Researcher: The target is the alkyl hydroperoxide reductase subunit C/thiol specific antioxidant domain-containing protein from Cytophagales.

Target sequence: MMRRGLLIFFIGGILSSGFAQSPEIENIQLKDLRNKSVSISAKDKSAVIIFMGTDCPITQKYVSRIKEIVGKFSSTTDFYGVFPNQFSIKEIKRFRKDYKLSIHFLRDEKMELAHSLKATVTPEVFLIDAGGQLQYQGAIDNWFYELGKYRLNTTEQYLIDALTALNNGEQPPVKHTEAIGCFIQMSHEMKHH

Starting minibinder sequence: EEHESEEELRRRLRRQMKEFLVVARRQGVPEGHAKLSLRRFKRLFENGRYDEADKFLSMYYNQ

The predicted pose of the binder on its target:
Amino acid sequence: MMRRGLLIFFIGGILSSGFAQSPEIENIQLKDLRNKSVSISAKDKSAVIIFMGTDCPITQKYVSRIKEIVGKFSSTTDFYGVFPNQFSIKEIKRFRKDYKLSIHFLRDEKMELAHSLKATVTPEVFLIDAGGQLQYQGAIDNWFYELGKYRLNTTEQYLIDALTALNNGEQPPVKHTEAIGCFIQMSHEMKHH
Amino acid sequence: EEHESEEELRRRLRRQMKEFLVVARRQGVPEGHAKLSLRRFKRLFENGRYDEADKFLSMYYNQ
């Protein structure tokens, strides 16, 4: 008589607080440089999403630092340069060629990713761990402290510290900062079914 | 408290935009990207967004 297998799990009072909001970015369609629909997935590796603008002086200044970070973390992290739809694929191709930045370049044609992540400026970064959890968002570092003004020496390495912590199985020491950058033009009339 | 008039600001921004490609090249900005940035600055100016144009141009003129 094995009719009474009772497996009752009762989990009272466990609050999964302390994790950042987990946006469902896997369902968001972006365009690659061949104008094909693709999505970002963070299944086997963490993903860094960097909102970028081809005409943004702050984005342009950050390219060398982005290259350094990619060089350090590409074995454990996929890097995505995401351009708001105000930038054409032709402009994005030119940016990639001129700066020789070897990451995945995508266009947020419908602005759905920017809206979902609440991105406001370029450059702004979003670190998604392999479980799909948002672990860090904001500035790459504290180089800029005001629009048009930057430090001689950067003293806080927000994205590097977050990536290092994840690689050590730890939580990022800083989970959110305010990025300084060029405003992203958001559409309020974009309707998708 | 010294305040640049809007007319004085417009004249300065026009001058800075005319000189921009030379200034950007001196700072190592690729010419194609300097042209894209200049196009953005001119559009901001044409739309009356003078303070925003000024803040971006200041990255190249006075730090």

Modeller: All structures and binding outcomes here are predictions, with no experimental measurements behind them.

Researcher: What does the binder mutation R40N do?

Modeller: Computed binding goes down. In the starting design, Arg40 on helix 2 lies against the target's Asp55 and forms a salt bridge with it. Asparagine is shorter and neutral, so it probably gives up that pairing with little in return, though the mutant has no reliable pose to confirm this.

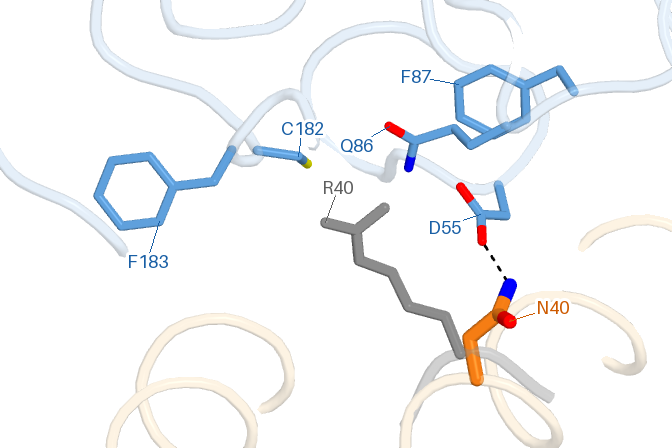
R40N near target Asp55, Cys182 and Phe183, with the old side chain gray, the new one orange and target residues blue. Only one of the repeated predictions is pictured each time, with dashes for its possible hydrogen bonds; some don't hold up in repeat predictions, and the text doesn't count them.

Researcher: What about V29K with P30T?

Modeller: The pair is predicted to diminish binding. In this binder loop, Val29 has no consistent target contact, while Pro30 rests on the target's Tyr99. Losing proline's ring and rigidity may matter, but the mutant's placement is uncertain and the two effects cannot be separated.

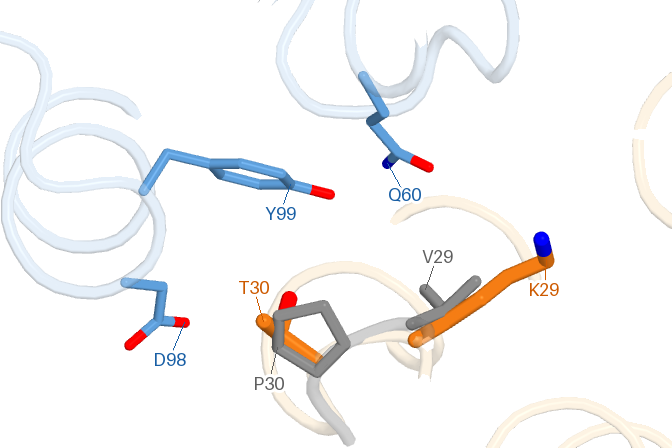
V29K and P30T with target Gln60, Asp98 and Tyr99.

Researcher: And R40F with F56W?

Modeller: Computed binding falls. Phenylalanine cannot keep the salt bridge to the target's Asp55. On binder helix 3, Phe56 sits against target Pro57, Leu147 and Cys182, where tryptophan may be too bulky. Without a dependable pose, either explanation remains a guess.

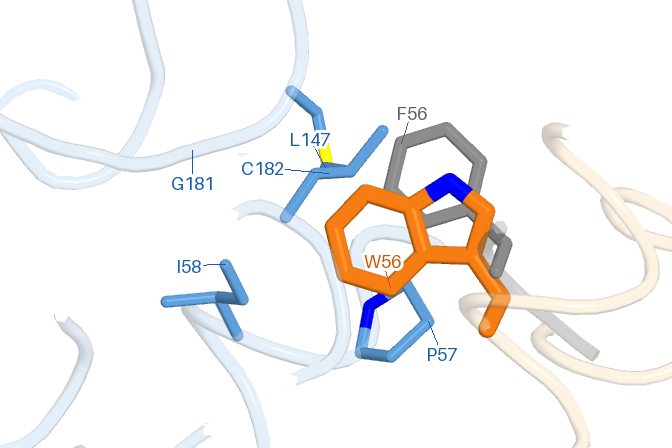
F56W beside target Pro57, Ile58, Leu147 and Cys182.

Researcher: How do S37K and Q63F fare together?

Modeller: They lower predicted binding. Ser37 on binder helix 2 hydrogen-bonds to the target's Gln60 and the backbone of its Asp55, whereas the binder's terminal Gln63 only grazes target Tyr150. A long lysine seems unlikely to reproduce serine's close bonds, but the mutant cannot be placed well enough to tell.

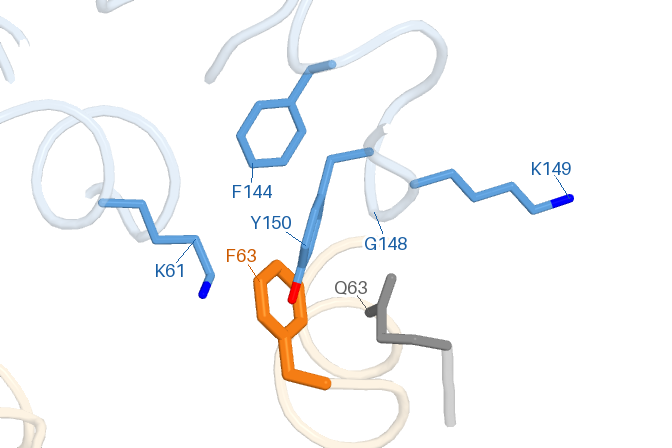
Q63F, overlaid on the starting design's pose, near target Lys61, Phe144 and Tyr150.

Researcher: What happens with V29I and F56A?

Modeller: Computed binding goes down, so the starting design remains the current lead. Binder Val29 has no stable contact to lose, while alanine at 56 removes the ring that covers target Pro57, Leu147 and Cys182. Lost hydrophobic packing is a plausible cause, although no trustworthy pose emerges.

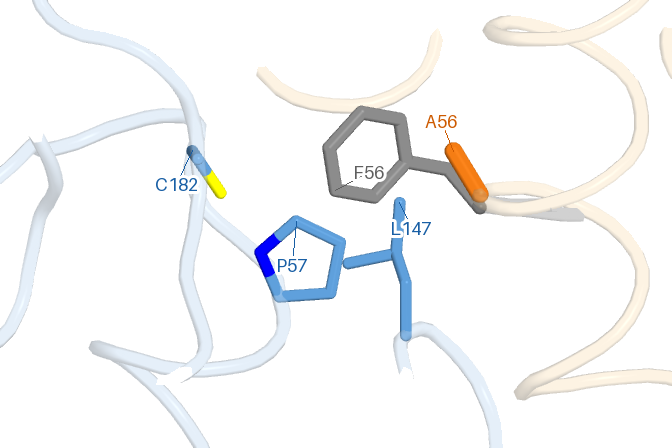
F56A, overlaid on the starting design's pose, with target Pro57, Leu147 and Cys182.

Researcher: What about F56L with M59I?

Modeller: Computed binding goes up sharply, and this mutant becomes the current lead. On binder helix 3, Leu56 keeps the target's Leu147 and Cys182 and trades Pro57 for Ile58. Binder Ile59 also leaves Pro57, retaining methionine's contacts with target Ile58, Lys61, Phe144 and Gly148.

Nearby, binder Glu52 now meets target Phe183, and binder Ser58 hydrogen-bonds to the backbone of target Gly148. Compact, branched side chains may let the helix settle better on this largely nonpolar patch, but neither mutation can be credited alone.

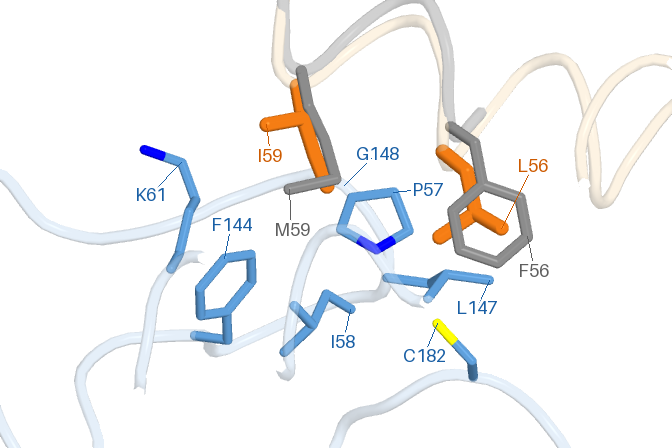
F56L and M59I among target Pro57, Ile58, Lys61, Phe144, Leu147 and Cys182.

Researcher: On that lead, what do L36A and R40Q do?

Modeller: They are predicted to diminish binding greatly. On binder helix 2, Leu36 touches target Thr54 and Asp55, but alanine reaches only Asp55. Gln40 also stays against Asp55, yet loses arginine's salt bridge, its packing with target Cys182 and its hydrogen bond to the backbone of target Phe183. Binder Arg43 picks up a salt bridge to Asp55, which apparently cannot make up for the thinner packing.

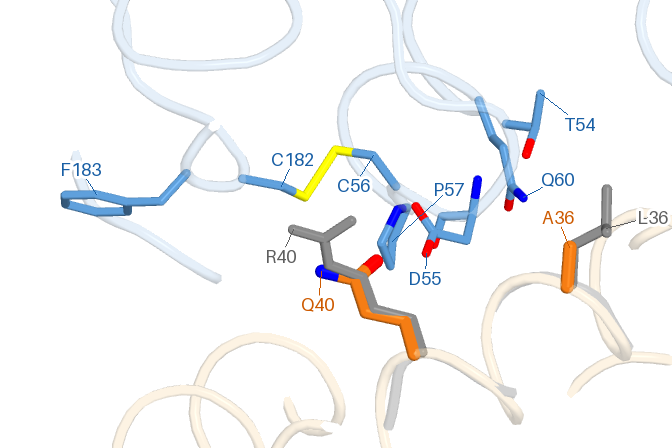
L36A and R40Q with target Thr54, Asp55, Cys182 and Phe183.

Researcher: And F41M alone?

Modeller: Computed binding drops. Phe41 on binder helix 2 lies against the target's Pro57, whereas methionine finds no lasting contact. Binder Leu56 also loses touch with target Cys182. Aromatic rings pack well on proline, and a flexible chain probably offers a poorer surface.

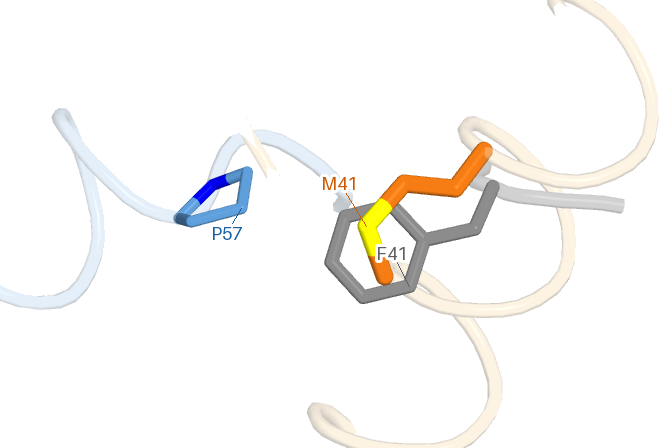
F41M beside target Pro57.

Researcher: What does R49H change?

Modeller: Predicted binding stays about level, and the mutation is not kept. Arg49, in a binder loop, only brushes target Phe183 and Gln185, and histidine holds no regular contact. Binder Arg43 gains a salt bridge with target Asp55, to no evident benefit.

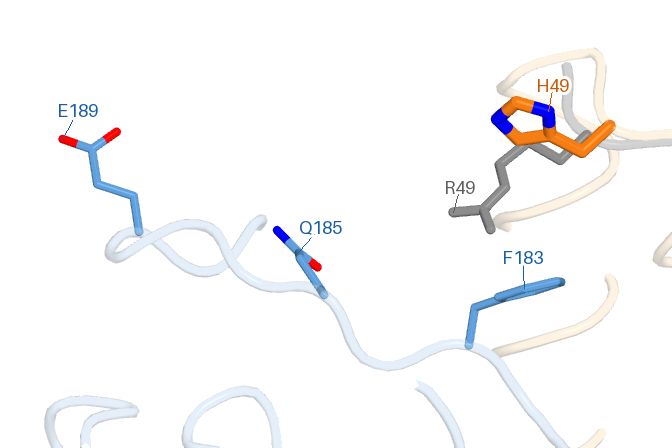
R49H near target Phe183, Gln185 and Glu189.

Researcher: How about S58N?

Modeller: Computed binding is essentially unchanged, so serine stays. On binder helix 3, the hydrogen bond from Ser58 to the backbone of target Gly148 gives way to a glancing touch from asparagine. That bond therefore seems dispensable.

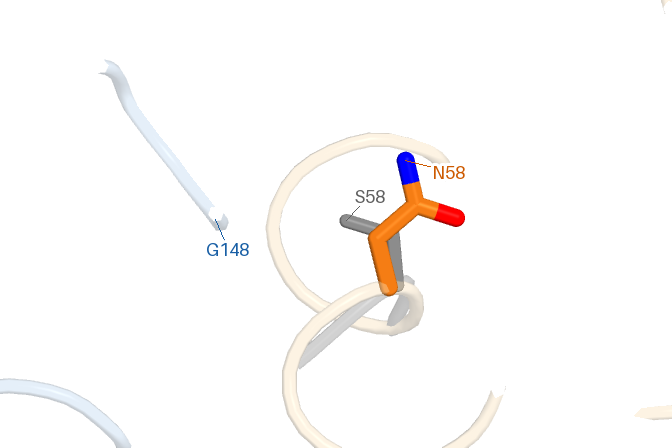
S58N beside target Gly148.

Researcher: And R49Y with I59W?

Modeller: Computed binding goes down steeply. Tyrosine at 49 loses arginine's faint contacts, as histidine does harmlessly, which casts suspicion on position 59 without proving it. Binder Trp59 keeps target Lys61 and Phe144 and reaches Tyr150, but leaves Ile58 and Gly148. The hydrogen bond from binder Ser58 also disappears. The large ring may keep helix 3 from seating closely.

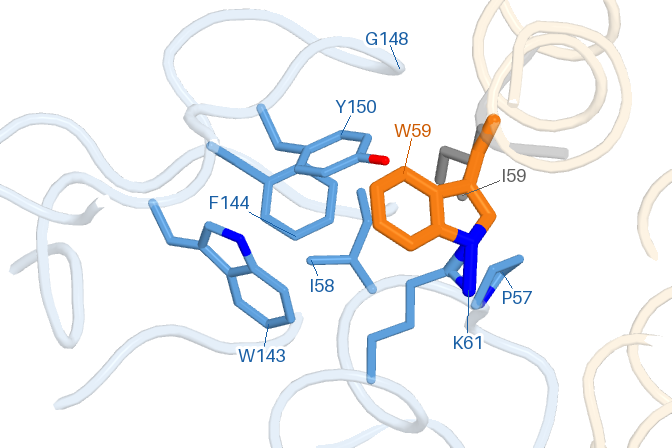
I59W among target Ile58, Lys61, Phe144, Gly148 and Tyr150.

Researcher: What about E52K with L56I?

Modeller: A large loss of binding is predicted. In the current lead's helix 3, Glu52 rests on target Phe183, and Leu56 on target Ile58, Leu147 and Cys182. Reversing a charge or moving a branch nearer the backbone could each upset that fit, but the mutant has no credible pose to distinguish them.

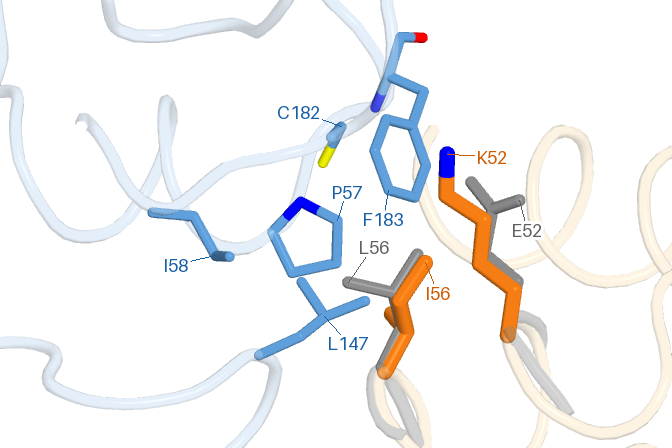
E52K and L56I, overlaid on the current lead's pose, with target Ile58, Leu147, Cys182 and Phe183.

Researcher: What does G32H do?

Modeller: It is predicted to boost binding and joins the current lead. Gly32 on binder helix 2 makes no sustained contact, whereas histidine lies against the target's Arg94. The binder's Pro30, His33 and Gln63 gain contacts with target Tyr99, Arg94 and Tyr150 respectively, while its Arg40 and Leu56 lose target Cys182. The added packing probably helps, and replacing glycine may also steady the helix.

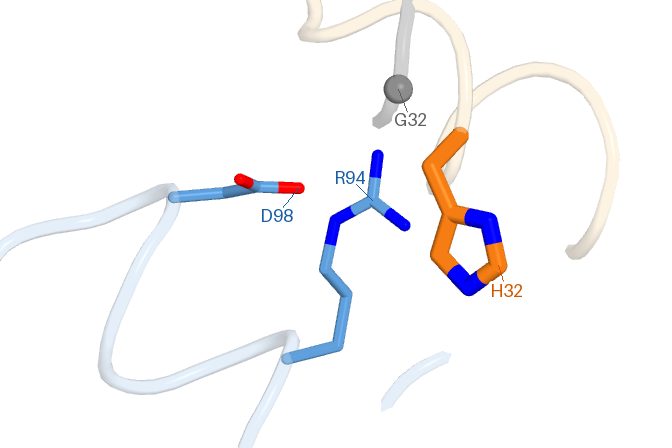
G32H with target Arg94 and Asp98.

Researcher: And H33Q next door?

Modeller: Computed binding hardly moves, and the current lead stands. Like histidine, glutamine touches target Phe95, Asp98 and Tyr99, hydrogen-bonds to Asp98, and bonds through its backbone to target Gln60. That similarity may explain the outcome, even though it loses target Arg94 and binder Ile59 loses target Ile58.

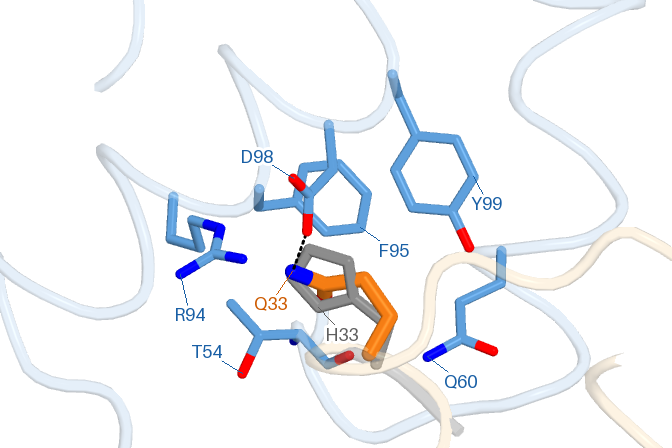
H33Q among target Gln60, Arg94, Phe95, Asp98 and Tyr99.

Researcher: How do H33A and R40Y fare together?

Modeller: Computed binding goes up, and both enter the current lead. Binder Ala33 keeps the backbone bond to target Gln60 and the contact with Tyr99, giving up Arg94, Phe95 and Asp98. Binder Tyr40 loses the salt bridge but spreads across target Asp55, Pro57 and Cys182. Elsewhere, target Ile58 gains binder Leu56 and loses binder Ile59, and binder Glu52 leaves target Phe183.

Broader packing may compensate for the missing charge at 40, though the gain belongs to the pair.

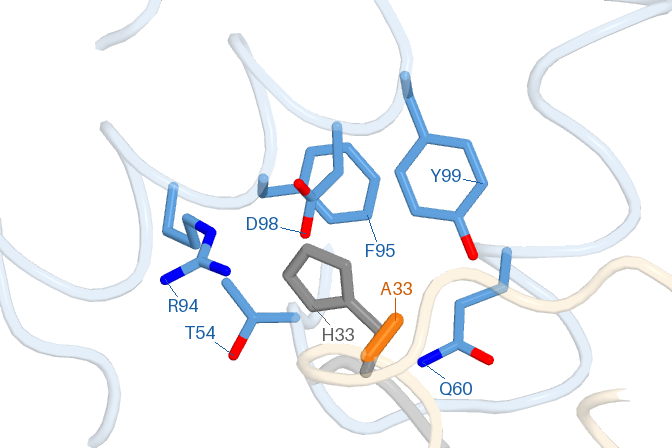
H33A with target Gln60, Arg94, Phe95, Asp98 and Tyr99.

Researcher: What about A33N with S37M?

Modeller: This pair is predicted to diminish binding. Binder Asn33 retains alanine's contacts and adds packing against target Gln60. Binder Met37 lies on target Asp55, Pro57 and Gln60 but lacks serine's hydrogen bonds, and binder Tyr60 shifts from target Pro57 to Lys61. The lost bonds are a likely cause, although S37M is not seen alone.

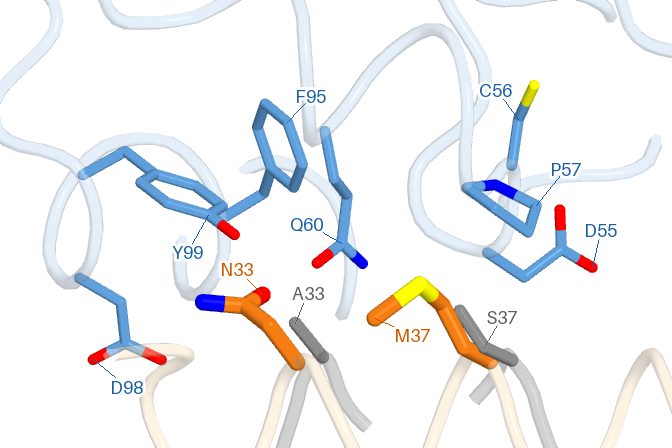
A33N and S37M near target Asp55, Pro57, Gln60 and Tyr99.

Researcher: And R39I?

Modeller: Predicted binding is about the same, so arginine stays. Arg39 on binder helix 2 forms a salt bridge with the target's Glu91, while isoleucine has no persistent partner. Salt bridges open to water often contribute little, which may be the case here.

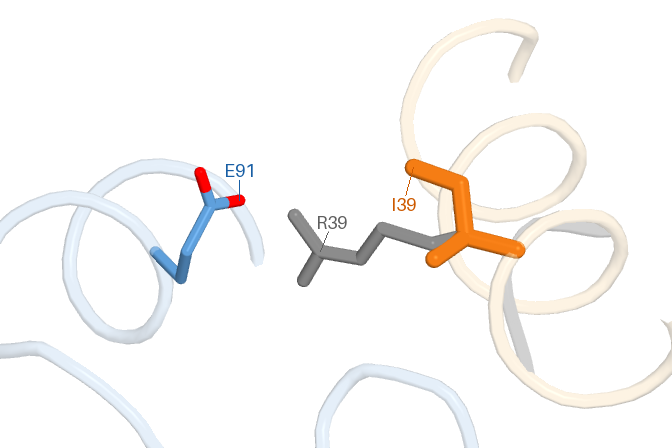
R39I beside target Glu91.

Researcher: What do S37N and Y40W do?

Modeller: Computed binding goes down. Binder Asn37 keeps the hydrogen bond to target Gln60 but loses the one to the Asp55 backbone. Binder Trp40 retains tyrosine's contacts and adds target His193, and the backbone of binder Ile59 gains a bond to target Tyr150. However, binder Ala33 loses its backbone bond to Gln60, and binder Leu36 and Arg39 both leave target Glu91. The larger side chains may together displace helix 2.

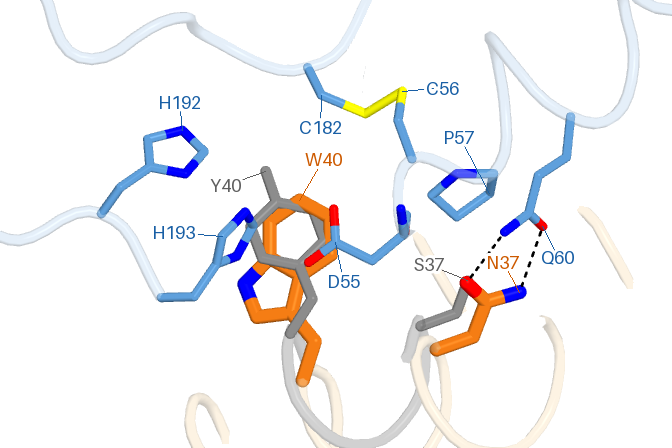
S37N and Y40W with target Asp55, Pro57, Gln60, Cys182 and His193.

Researcher: Which design comes out best overall?

Modeller: The one carrying G32H, H33A, R40Y, F56L and M59I. Its computed binding is far above the starting design's, and its interface is confidently predicted.

Final sequence: EEHESEEELRRRLRRQMKEFLVVARRQGVPEHAAKLSLRYFKRLFENGRYDEADKLLSIYYNQ

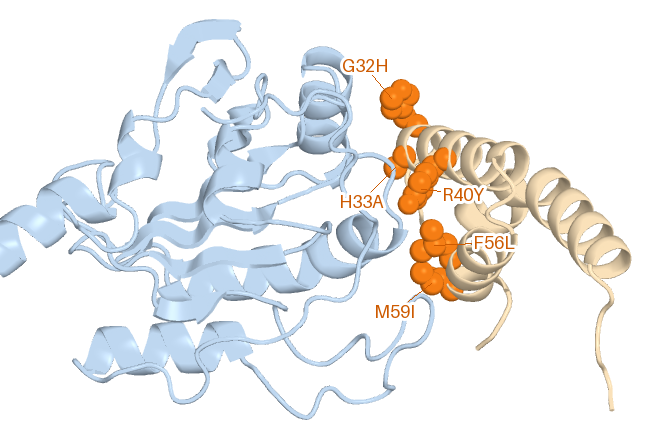
The final complex, with the target pale blue, the binder pale orange and side chains that differ from the start as orange spheres.

Researcher: What does this target want from a binder?

Modeller: On binder helix 3, the predictions favor medium-sized hydrophobic side chains, as a pair: Leu56 against target Pro57, Ile58 and Leu147, and Ile59 against target Lys61, Phe144 and Gly148. Binder Lys55 and Tyr60 flank them, on target Leu147 and Pro57 respectively.

On helix 2, they favor a small hydrogen-bonding Ser37 for target Asp55 and Gln60, an aromatic Phe41 on target Pro57, and His32 reaching target Arg94. Binder Tyr40, paired with Ala33, covers target Asp55, Pro57 and Cys182. Binder Leu36 and the loop's Pro30 extend the packing, while positions 39, 49 and 58 each tolerate a substitution.

The predictions argue against short neutral amides at 40, larger residues at 37, losing the ring at 41, tryptophan at 56 or 59, and alanine or isoleucine at 56. Most of those warnings come from paired mutations, so they are less certain than the ones against Asn40 and Met41.